# Reading an antibody interface on a protein-tyrosine-phosphatase

A loop tyrosine, contacted by both antibody chains, marks this site on a protein-tyrosine-phosphatase from Burkholderiales. The binder is an Fv with heavy (HC) and light (LC) chains, each numbered sequentially. All structures and outcomes here are computed predictions, with no binding measurements behind them.

Target sequence: MTSILTLCLGNICRSPLAQVVLARQLLGHSVSSAGLSAMVGYGADPLSIEVAQAHGLDLRGHRAQQVTLPLCQQADLILVMEETQRPWLEQRFPIVRGKVFRIGHYGGFDVEDPYGKSFEEFERAYAAIVQGAADWVERIHKL

Starting design: VH: QVQLVQSGAEVKKPGASVKVSCKAFGYTFDWYLLHWVRQAPGQGLEWVGWIAPDDGETNYAQKFQGRVTMTRDTSISTAYMELSRLRSDDTAVYYCARLGSTRGRKTIWGQGTMVTVSS VL: DIQMTQSPSSVSASVGDRVTIACRASESVYRFFNWYQQRPGKAPQLLIYAASNLASGVPSRFSGSGSGTDFTLTINSLQPEDFATYYCQQLIGGPQTFGGGTKLEIK

A model of the two together, with the target as the first chain:
């Protein structure tokens, strides 16, 4: 059993999507999400809910939470959406060094923040998350 | 139609408590934070806190910590804000609001409840 | 808590004028930032969300810009209904805070 924490900035658009995408493919594993500067208590962005629902995923129960040291300590793997988020987190919580990676690590890409943008941007973020998640699911099965 | 309807005006003495209600109509009460914001006469907006109606979790502005309690009754789609140990500078209009930050969601403000604290 | 500082606190302007209102956050709020309009005797109404997106029904003479710490609301060609008080708000962290407001008065 591997504990995975997905992180984005606000914990309303990207990391909740990544959480449910990974959880569907990683039965018997724990997947949670948080934000680097979270909109604490808010539900997922309506467009994230919509894109998730279009792919059979339910985000309606999500509530944004701020990343904390205990959340980081409990995670075996931490997946950020953008490369710049990794040093931010490692500087804040040095204990996470070595277990923080971009979700797009194996494909060499960021998942751009769709907040405040069109549904097309949310679909693009979803597609990138699915690609990154698939790469990580393959590697997690080898751990 | 989507609306928030608040209880009526209150007059209180210093040291008393006030409990304001806010009933939601026309939307799924459990899905959205409900904020409380106050406005003293001639002054700006001051955030008091929010409640998550689904599980009752709250978040209060530091200024009100220890004096404010927010609760809800999901069976009647109603939220409550109780402010204790009232002072004259607590005189304000108290609003409940569903504050949207995302596309396609309307912000909704209650009509406001005037709370007057005087000796 | 993140402090939101609006300037100016008031402005007098004429119908047809261009007005600019500023808001500064004490630390980055990224684009988790709204503008509200409050007409006398009324509750506030959402004007701009995510720093630059017009809320439904808001005329195109309103625009918002900025990200991080510095934000601007611009009203082109003022109309009589625009004479109101404007508030900024940040939406991150635990406490959510408003600016002190900018009262726009007819000259």
């Amino acid at each position: 059993m591997t504990s995975i924490l997905t992180l984005c900035l606000g914990n309303i658009c990207r990391s909740p999507l990544a959480q449910v995408v990974l959880a569907r493919q990683l039965l018997g594993h724990s997947v949670s999400s948080a934000g680097l500067s979270a909109m604490v208590g808010y539900g997922a962005d309506p467009l994230s809910i919509e894109v998730a629902q279009a792919h059979g995923l339910d985000l309606r129960g999500h509530r944004a939470q701020q990343v904390t040291l205990p959340l980081c300590q409990q995670a075996d793997l931490i997946l950020v959406m953008e490369e710049t988020q990794r040093p931010w987190l490692e500087q804040r919580f040095p204990i996470v060094r070595g277990k923080v990676f971009r979700i797009g690590h194996y494909g060499g890409f960021d998942v751009e923040d769709p907040y405040g943008k069109s549904f097309e941007e949310f679909e693009r973020a979803y597609a990138a998350i699915v690609q990154g998640a698939a790469d990580w699911v393959e590697r997690i099965h080898k751990l | 139609q989507v609306q928030l309807v608040q209880s009526g005006a209150e007059v209180k003495k210093p040291g008393a408590s006030v409990k304001v209600s806010c009933k939601a109509f026309g939307y799924t009460f459990d899905w959205y934070l409900l904020h409380w914001v106050r406005q003293a006469p001639g002054q700006g907006l001051e955030w008091v806190g929010w409640i998550a109606p689904d599980d009752g979790e709250t978040n209060y502005a530091q200024k009100f910590q220890g004096r404010v309690t927010m609760t809800r009754d999901t069976s009647i789609s109603t939220a409550y804000m109780e402010l204790s140990r009232l002072r004259s500078d607590d005189t304000a209009v108290y609003y409940c609001a569903r504050l949207g930050s995302t596309r396609g969601r309307k912000t909704i403000w209650g009509q406001g409840t005037m709370v007057t604290v005087s000796s | 808590d993140i402090q939101m500082t609006q300037s100016p606190s008031s402005v007098s302007a004429s119908v047809g004028d261009r007005v600019t209102i500023a808001c500064r956050a004490s630390e980055s709020v990224y684009r988790f930032f709204n503008w509200y309009q409050q007409r006398p005797g009324k509750a506030p109404q959402l004007l701009i969300y995510a720093a630059s997106n017009l809320a439904s029904g808001v005329p195109s003479r309103f625009s918002g810009s900025g990200s991080g710490t510095d934000f601007t609301l611009t009203i082109n060609s003022l109309q009589p209904e625009d004479f109101a008080t404007y508030y900024c708000q940040q939406l991150i962290g635990g406490p959510q805070t408003f600016g002190g407001g900018t009262k726009l008065e007819i000259k």

Each variant is built from and compared with the reference, the best design so far.

## 1. LC Phe32Met

What happens with LC Phe32Met in CDR-L1?

Result: Predicted binding is greatly reduced. LC Phe32 lies against target Leu9, Gly10, Met39 and Tyr115, whereas the variant has no reliable placement. A flexible methionine probably cannot cover this patch as a flat ring does.

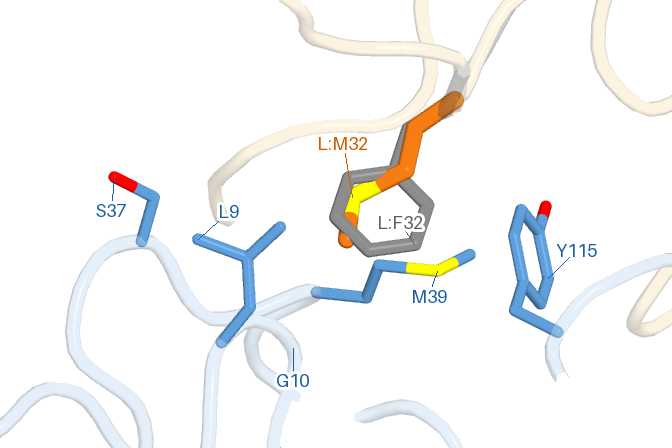
LC Phe32Met, with the old side chain gray, the new one orange, and target residues including Leu9, Met39 and Tyr115 blue. Here and below, any dashes link polar atoms that lie close in one sampled model; the text goes by what most predictions agree on, which may be fewer bonds.

## 2. HC Ser101Leu, HC Thr102Tyr, LC Tyr30Ile

How do HC Ser101Leu and Thr102Tyr in CDR-H3 fare with LC Tyr30Ile in CDR-L1?

Result: The variant ranks far lower. In the reference, the HC Ser101 backbone hydrogen-bonds to target Tyr115, HC Thr102 meets target Pro46, and LC Tyr30 covers target Leu9 and Ser37. The new complex is too uncertain to show which replacement is responsible.

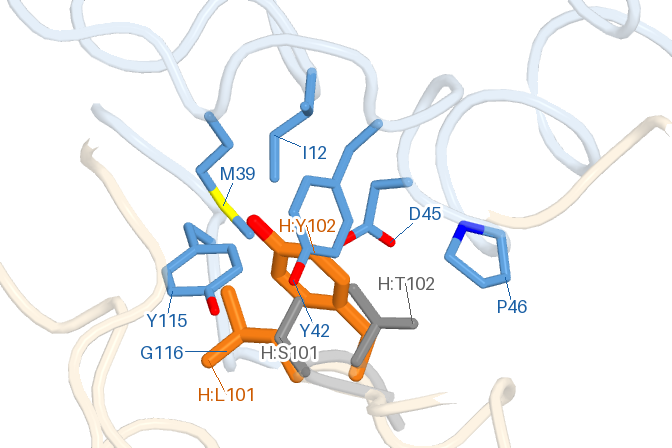
HC Ser101Leu and Thr102Tyr, overlaid on the reference pose near target Met39, Pro46 and Tyr115.

## 3. HC Lys106Ser, LC Tyr30His

What follows from pairing HC Lys106Ser in CDR-H3 with LC Tyr30His?

Result: Predicted binding is improved, and both replacements enter the reference. LC His30 still rests on target Leu9 and adds a hydrogen bond to target Ser37, although LC Gln96 stops packing against target Tyr42. HC position 106 makes no lasting contact either way. The small polar ring is a plausible cause, but neither replacement is tested alone.

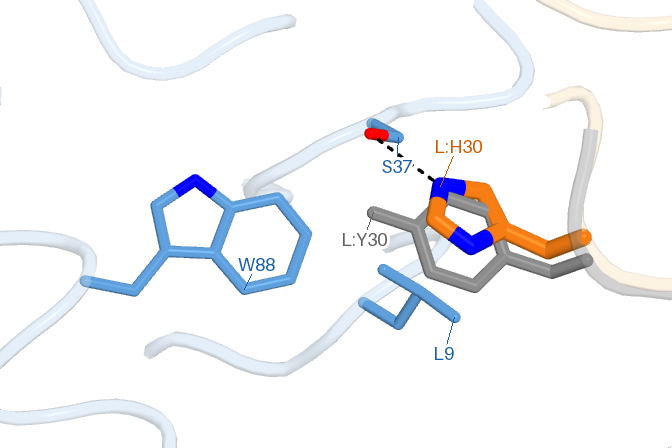
LC Tyr30His beside target Leu9, Ser37 and Trp88.

## 4. HC Glu57Asp, LC Leu91Met

Do HC Glu57Asp in CDR-H2 and LC Leu91Met in CDR-L3 shift the ranking?

Result: Predicted binding is essentially unchanged, so the reference stays. The shorter acid keeps the salt bridge to target Arg63, and methionine, hydrophobic like leucine, keeps the contacts with target Met39 and Tyr42.

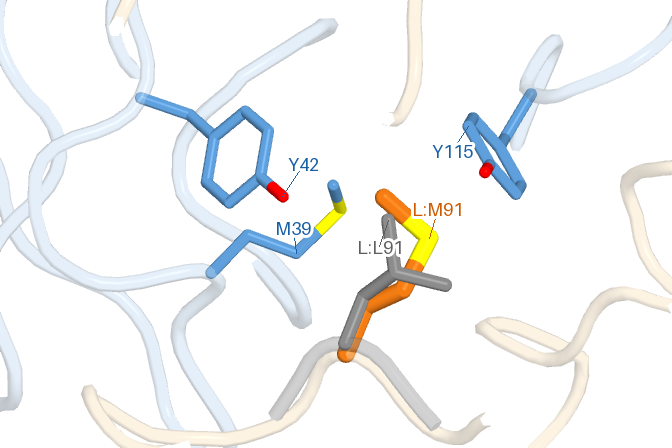
LC Leu91Met near target Met39, Tyr42 and Tyr115.

## 5. HC Trp31Gln, HC Trp50Tyr, HC Asp55Trp

What does HC Trp31Gln in CDR-H1 do alongside HC Trp50Tyr and Asp55Trp in CDR-H2?

Result: This variant is expected to be a weaker binder. HC Gln31 only grazes target Arg60, where tryptophan packs, and HC positions 55 and 57 both lose their salt bridges to target Arg63. HC Tyr50 gains a hydrogen bond to the target Val40 backbone and HC Arg103 reaches target Pro46, apparently too little compensation.

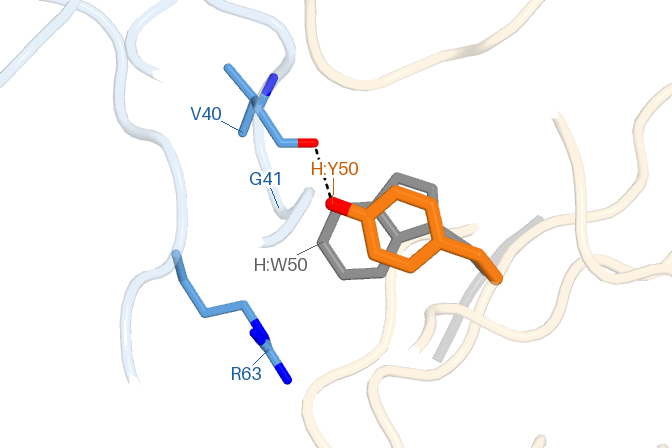
HC Trp50Tyr beside target Val40, Gly41 and Arg63.

## 6. LC Ile92Val

Does trimming one carbon from CDR-L3 with LC Ile92Val matter?

Result: The variant ranks about level and is not kept. Either branched side chain rests against target Ser37. A new hydrogen bond from HC Thr102 to target Asp45 brings no clear advantage.

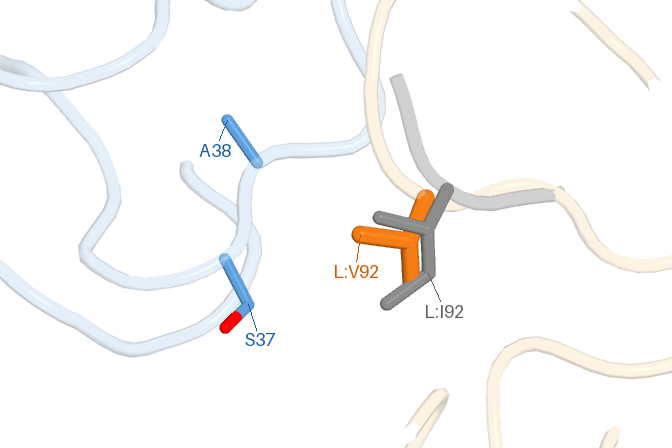
LC Ile92Val next to target Ser37 and Ala38.

## 7. HC Trp50Val, LC His30Phe, LC Asn53Trp

How does the complex respond to HC Trp50Val, LC His30Phe and, in CDR-L2, LC Asn53Trp?

Result: The set is predicted to destabilize it severely. In the reference, HC Trp50 only brushes target Val40 and Arg63, while LC His30 and Asn53 hydrogen-bond to target Ser37 and the Gly116 backbone, respectively. Losing these polar side chains may matter, but there is no dependable structure to check.

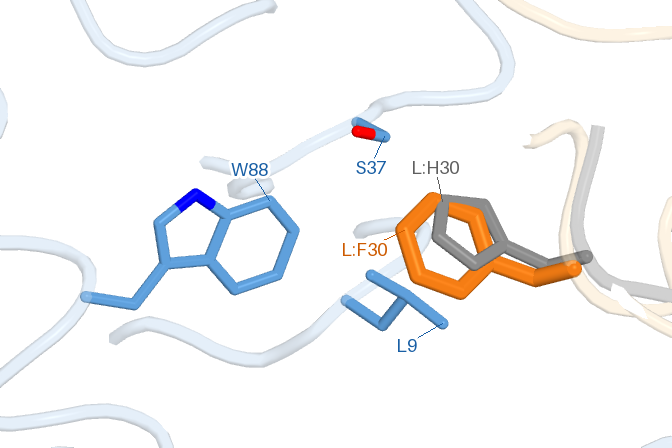
LC His30Phe near target Leu9, Ser37 and Trp88.

## 8. HC Asp54Leu, LC Tyr49Phe, LC Gly94Tyr

What comes of HC Asp54Leu in CDR-H2, LC Tyr49Phe in the framework and LC Gly94Tyr in CDR-L3?

Result: The predicted effect is strongly negative, with no convincing binding mode. Leucine cannot reproduce the salt bridge from HC Asp54 to target Arg63. LC Tyr49 and Gly94 only skim target Gly116 and Val40, respectively, though replacing glycine could strain the loop. These causes cannot be separated.

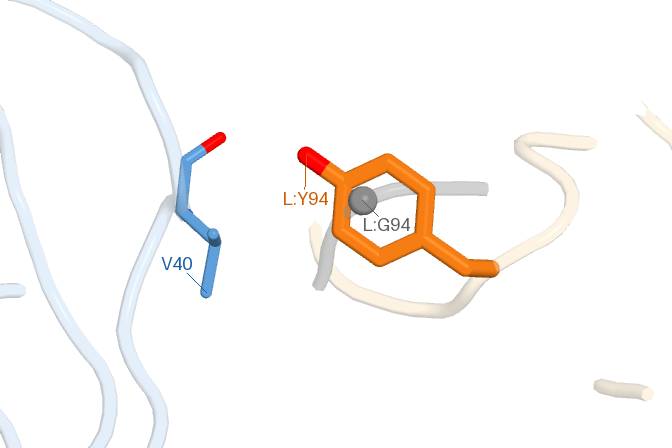
LC Gly94Tyr, overlaid on the reference pose beside target Val40.

## 9. HC Leu33Phe, HC Ser101Glu, LC Phe32Leu

Where does a variant with HC Leu33Phe in CDR-H1, HC Ser101Glu and LC Phe32Leu rank?

Result: It ranks much lower and cannot be placed with confidence. HC Leu33 normally meets target Gly41 and Tyr42, while HC Ser101 and LC Phe32 both touch target Met39 and Tyr115. Added bulk, a partly buried charge or the lost ring could each contribute.

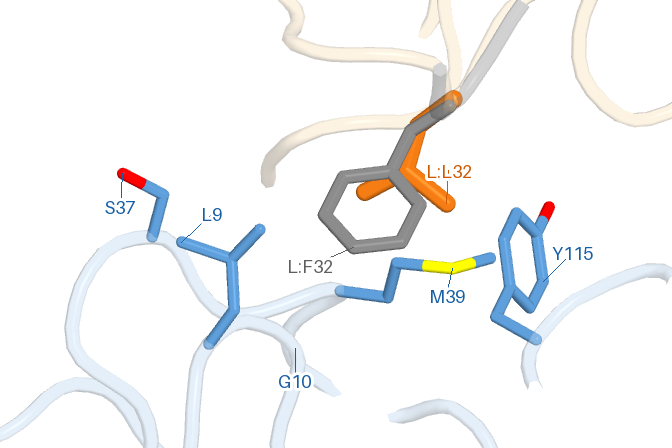
LC Phe32Leu, overlaid on the reference pose near target Leu9, Met39 and Tyr115.

## 10. LC His30Ile

What does LC His30Ile do by itself?

Result: The variant is expected to be a much weaker binder, and its position is unresolved. Isoleucine cannot supply histidine's hydrogen bond to target Ser37. Yet the starting tyrosine manages without that bond, so a ring against target Leu9 probably matters too.

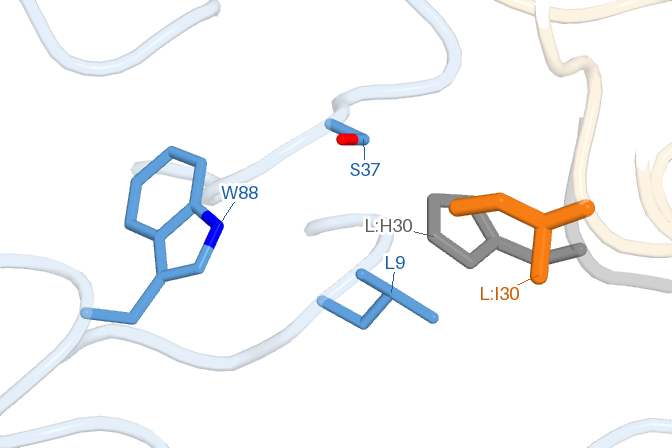
LC His30Ile beside target Leu9, Ser37 and Trp88.

## 11. HC Leu33Phe

How does HC Leu33Phe fare alone?

Result: Predicted binding is sharply reduced, leaving no trustworthy arrangement. Leucine fits against target Gly41 and Tyr42, where a larger, rigid ring may lack room. This replacement could suffice to explain variant 9, as isoleucine at LC position 30 could for variant 2.

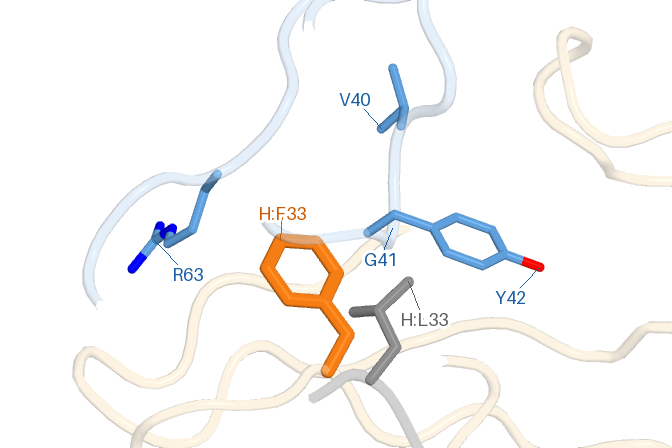
HC Leu33Phe near target Val40, Gly41, Tyr42 and Arg63.

## 12. HC Leu33Ile, HC Ser101Tyr, LC Ile92Val

What if HC Leu33Ile, HC Ser101Tyr and LC Ile92Val come together?

Result: The predicted effect is roughly neutral, and the reference stands. HC Ile33 and LC Val92 preserve their predecessors' contacts. HC Tyr101 keeps its backbone bond to target Tyr115, lies against target Ile12, Met39 and Tyr42, and hydrogen-bonds to the target Gly43 backbone. Extra contacts need not raise the ranking.

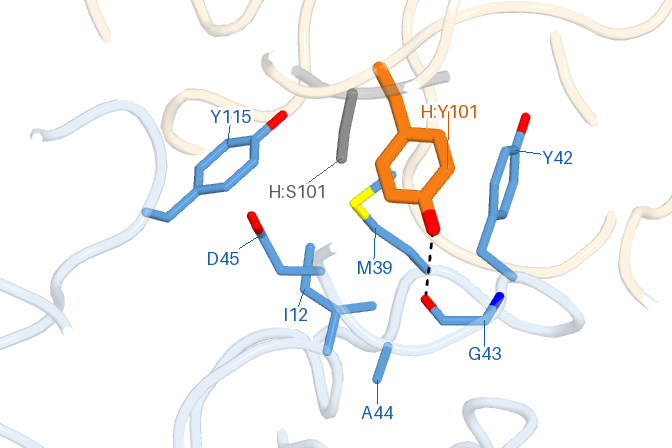
HC Ser101Tyr among target Ile12, Met39, Tyr42, Gly43 and Tyr115.

## 13. HC Ser101Ile, LC Gly94Trp

What is the effect of HC Ser101Ile with LC Gly94Trp?

Result: The pair is predicted to destabilize the complex greatly, and no reliable geometry emerges. Isoleucine's branching may fit poorly beside target Met39 and Tyr115, or tryptophan may crowd target Val40. Size alone at HC position 101 is an unlikely cause, since variant 12 accommodates tyrosine.

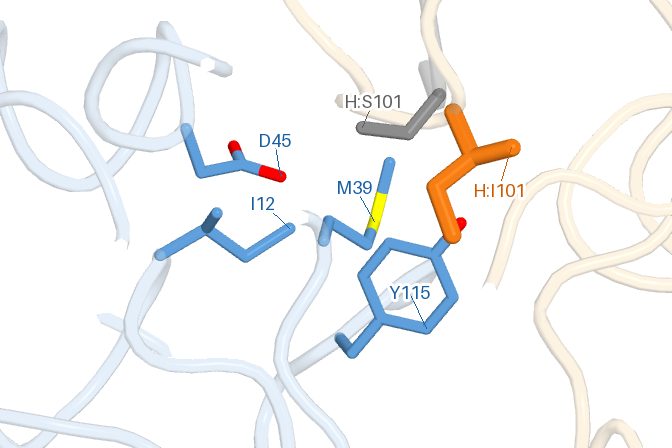
HC Ser101Ile, overlaid on the reference pose near target Ile12, Met39 and Tyr115.

## 14. HC Leu99Ile, HC Ser101Met, LC Leu91Val

How do HC Leu99Ile and Ser101Met in CDR-H3 combine with LC Leu91Val?

Result: The variant ranks far lower, with its docking uncertain. In the reference, HC Leu99 lightly touches target Tyr42, while HC Ser101 and LC Leu91 both contact target Met39. Lengthening the serine and shortening the LC leucine may upset that shared packing, though no replacement is isolated.

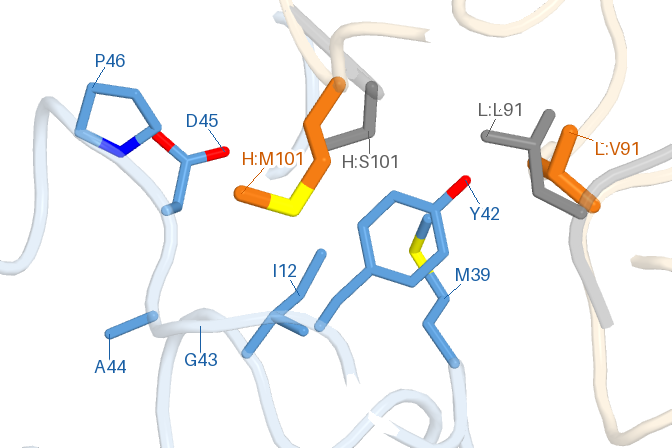
HC Ser101Met and LC Leu91Val around target Ile12, Met39 and Tyr42.

## 15. HC Leu99Ile, LC Ile92Val, LC Pro95Thr

How does HC Leu99Ile combine with LC Ile92Val and Pro95Thr in CDR-L3?

Result: This variant is expected to be a stronger binder, and all three replacements are carried forward. The HC Ile99 backbone hydrogen-bonds to target Tyr42, which HC Ser101 now also contacts. LC Val92 stays against target Ser37, and LC position 95 still makes no persistent contact. Valine alone is neutral in variant 6, so the other replacements may help by adjusting loop shape.

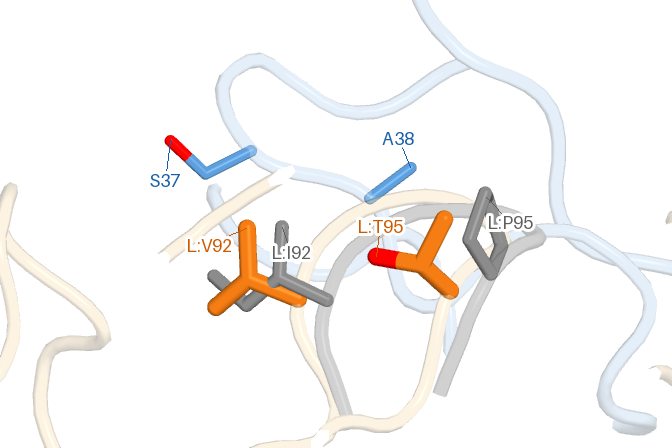
LC Ile92Val and Pro95Thr with target Ser37 and Ala38.

## 16. HC Arg103Ala

What happens when HC Arg103Ala removes a long, charged side chain from CDR-H3?

Result: The predicted effect is positive, and the variant becomes the reference. Alanine gives up arginine's contact with target Leu47, but HC Arg105 takes it over and hydrogen-bonds to the target Lys117 backbone. HC Thr102 gains a hydrogen bond to target Asp45, while LC Arg31 stops packing against target Tyr115. The benefit seems indirect, with neighbors settling into new contacts.

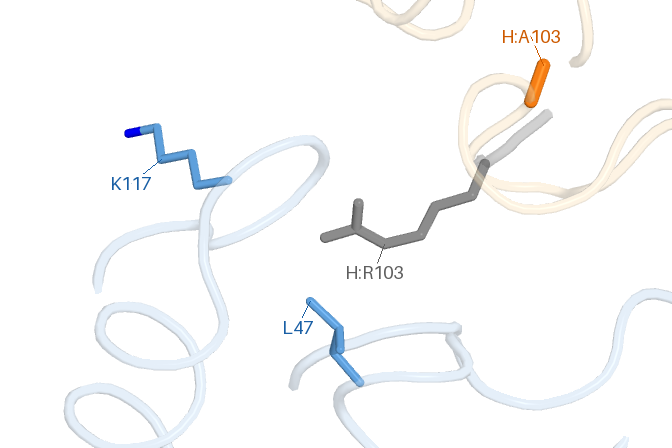
HC Arg103Ala near target Leu47 and Lys117.

## What this target wants from a binder

Variant 16 is the best overall and ranks far higher than the start. It carries HC Leu99Ile, Arg103Ala and Lys106Ser with LC Tyr30His, Ile92Val and Pro95Thr.

Final design: VH: QVQLVQSGAEVKKPGASVKVSCKAFGYTFDWYLLHWVRQAPGQGLEWVGWIAPDDGETNYAQKFQGRVTMTRDTSISTAYMELSRLRSDDTAVYYCARIGSTAGRSTIWGQGTMVTVSS VL: DIQMTQSPSSVSASVGDRVTIACRASESVHRFFNWYQQRPGKAPQLLIYAASNLASGVPSRFSGSGSGTDFTLTINSLQPEDFATYYCQQLVGGTQTFGGGTKLEIK

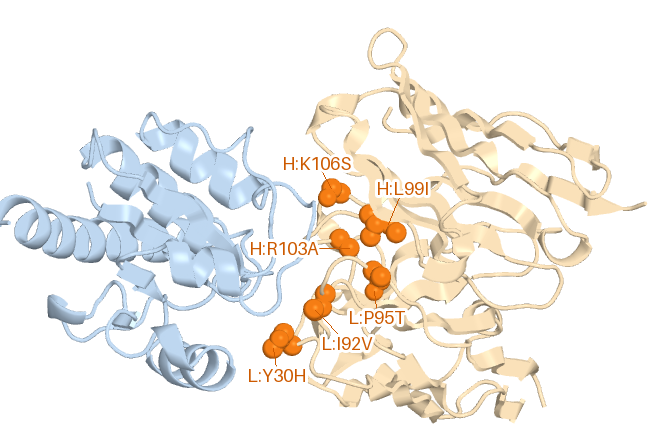
The final complex, with the target pale blue, the binder pale orange, and side chains that differ from the start as orange spheres.

The predictions favor rings in CDR-L1: LC Phe32 over target Leu9, Gly10, Met39 and Tyr115, and a polar ring such as LC His30 beside target Ser37. Target Gly41 and Tyr42 suit leucine or isoleucine at HC position 33. The target's arginines are met by HC Trp31 at Arg60 and by acids at HC positions 54, 55 and 57 around Arg63.

In CDR-H3, the favored arrangement has backbone hydrogen bonds from HC Ile99 and Ser101 to target Tyr42 and Tyr115, respectively, with a small residue at HC position 103 and HC Arg105 against target Leu47.

The predictions argue most clearly against methionine at LC position 32, isoleucine at LC position 30 and phenylalanine at HC position 33. Removing CDR-H2 acids or placing a large ring at LC position 94 also looks unfavorable, though that evidence comes only from combined replacements.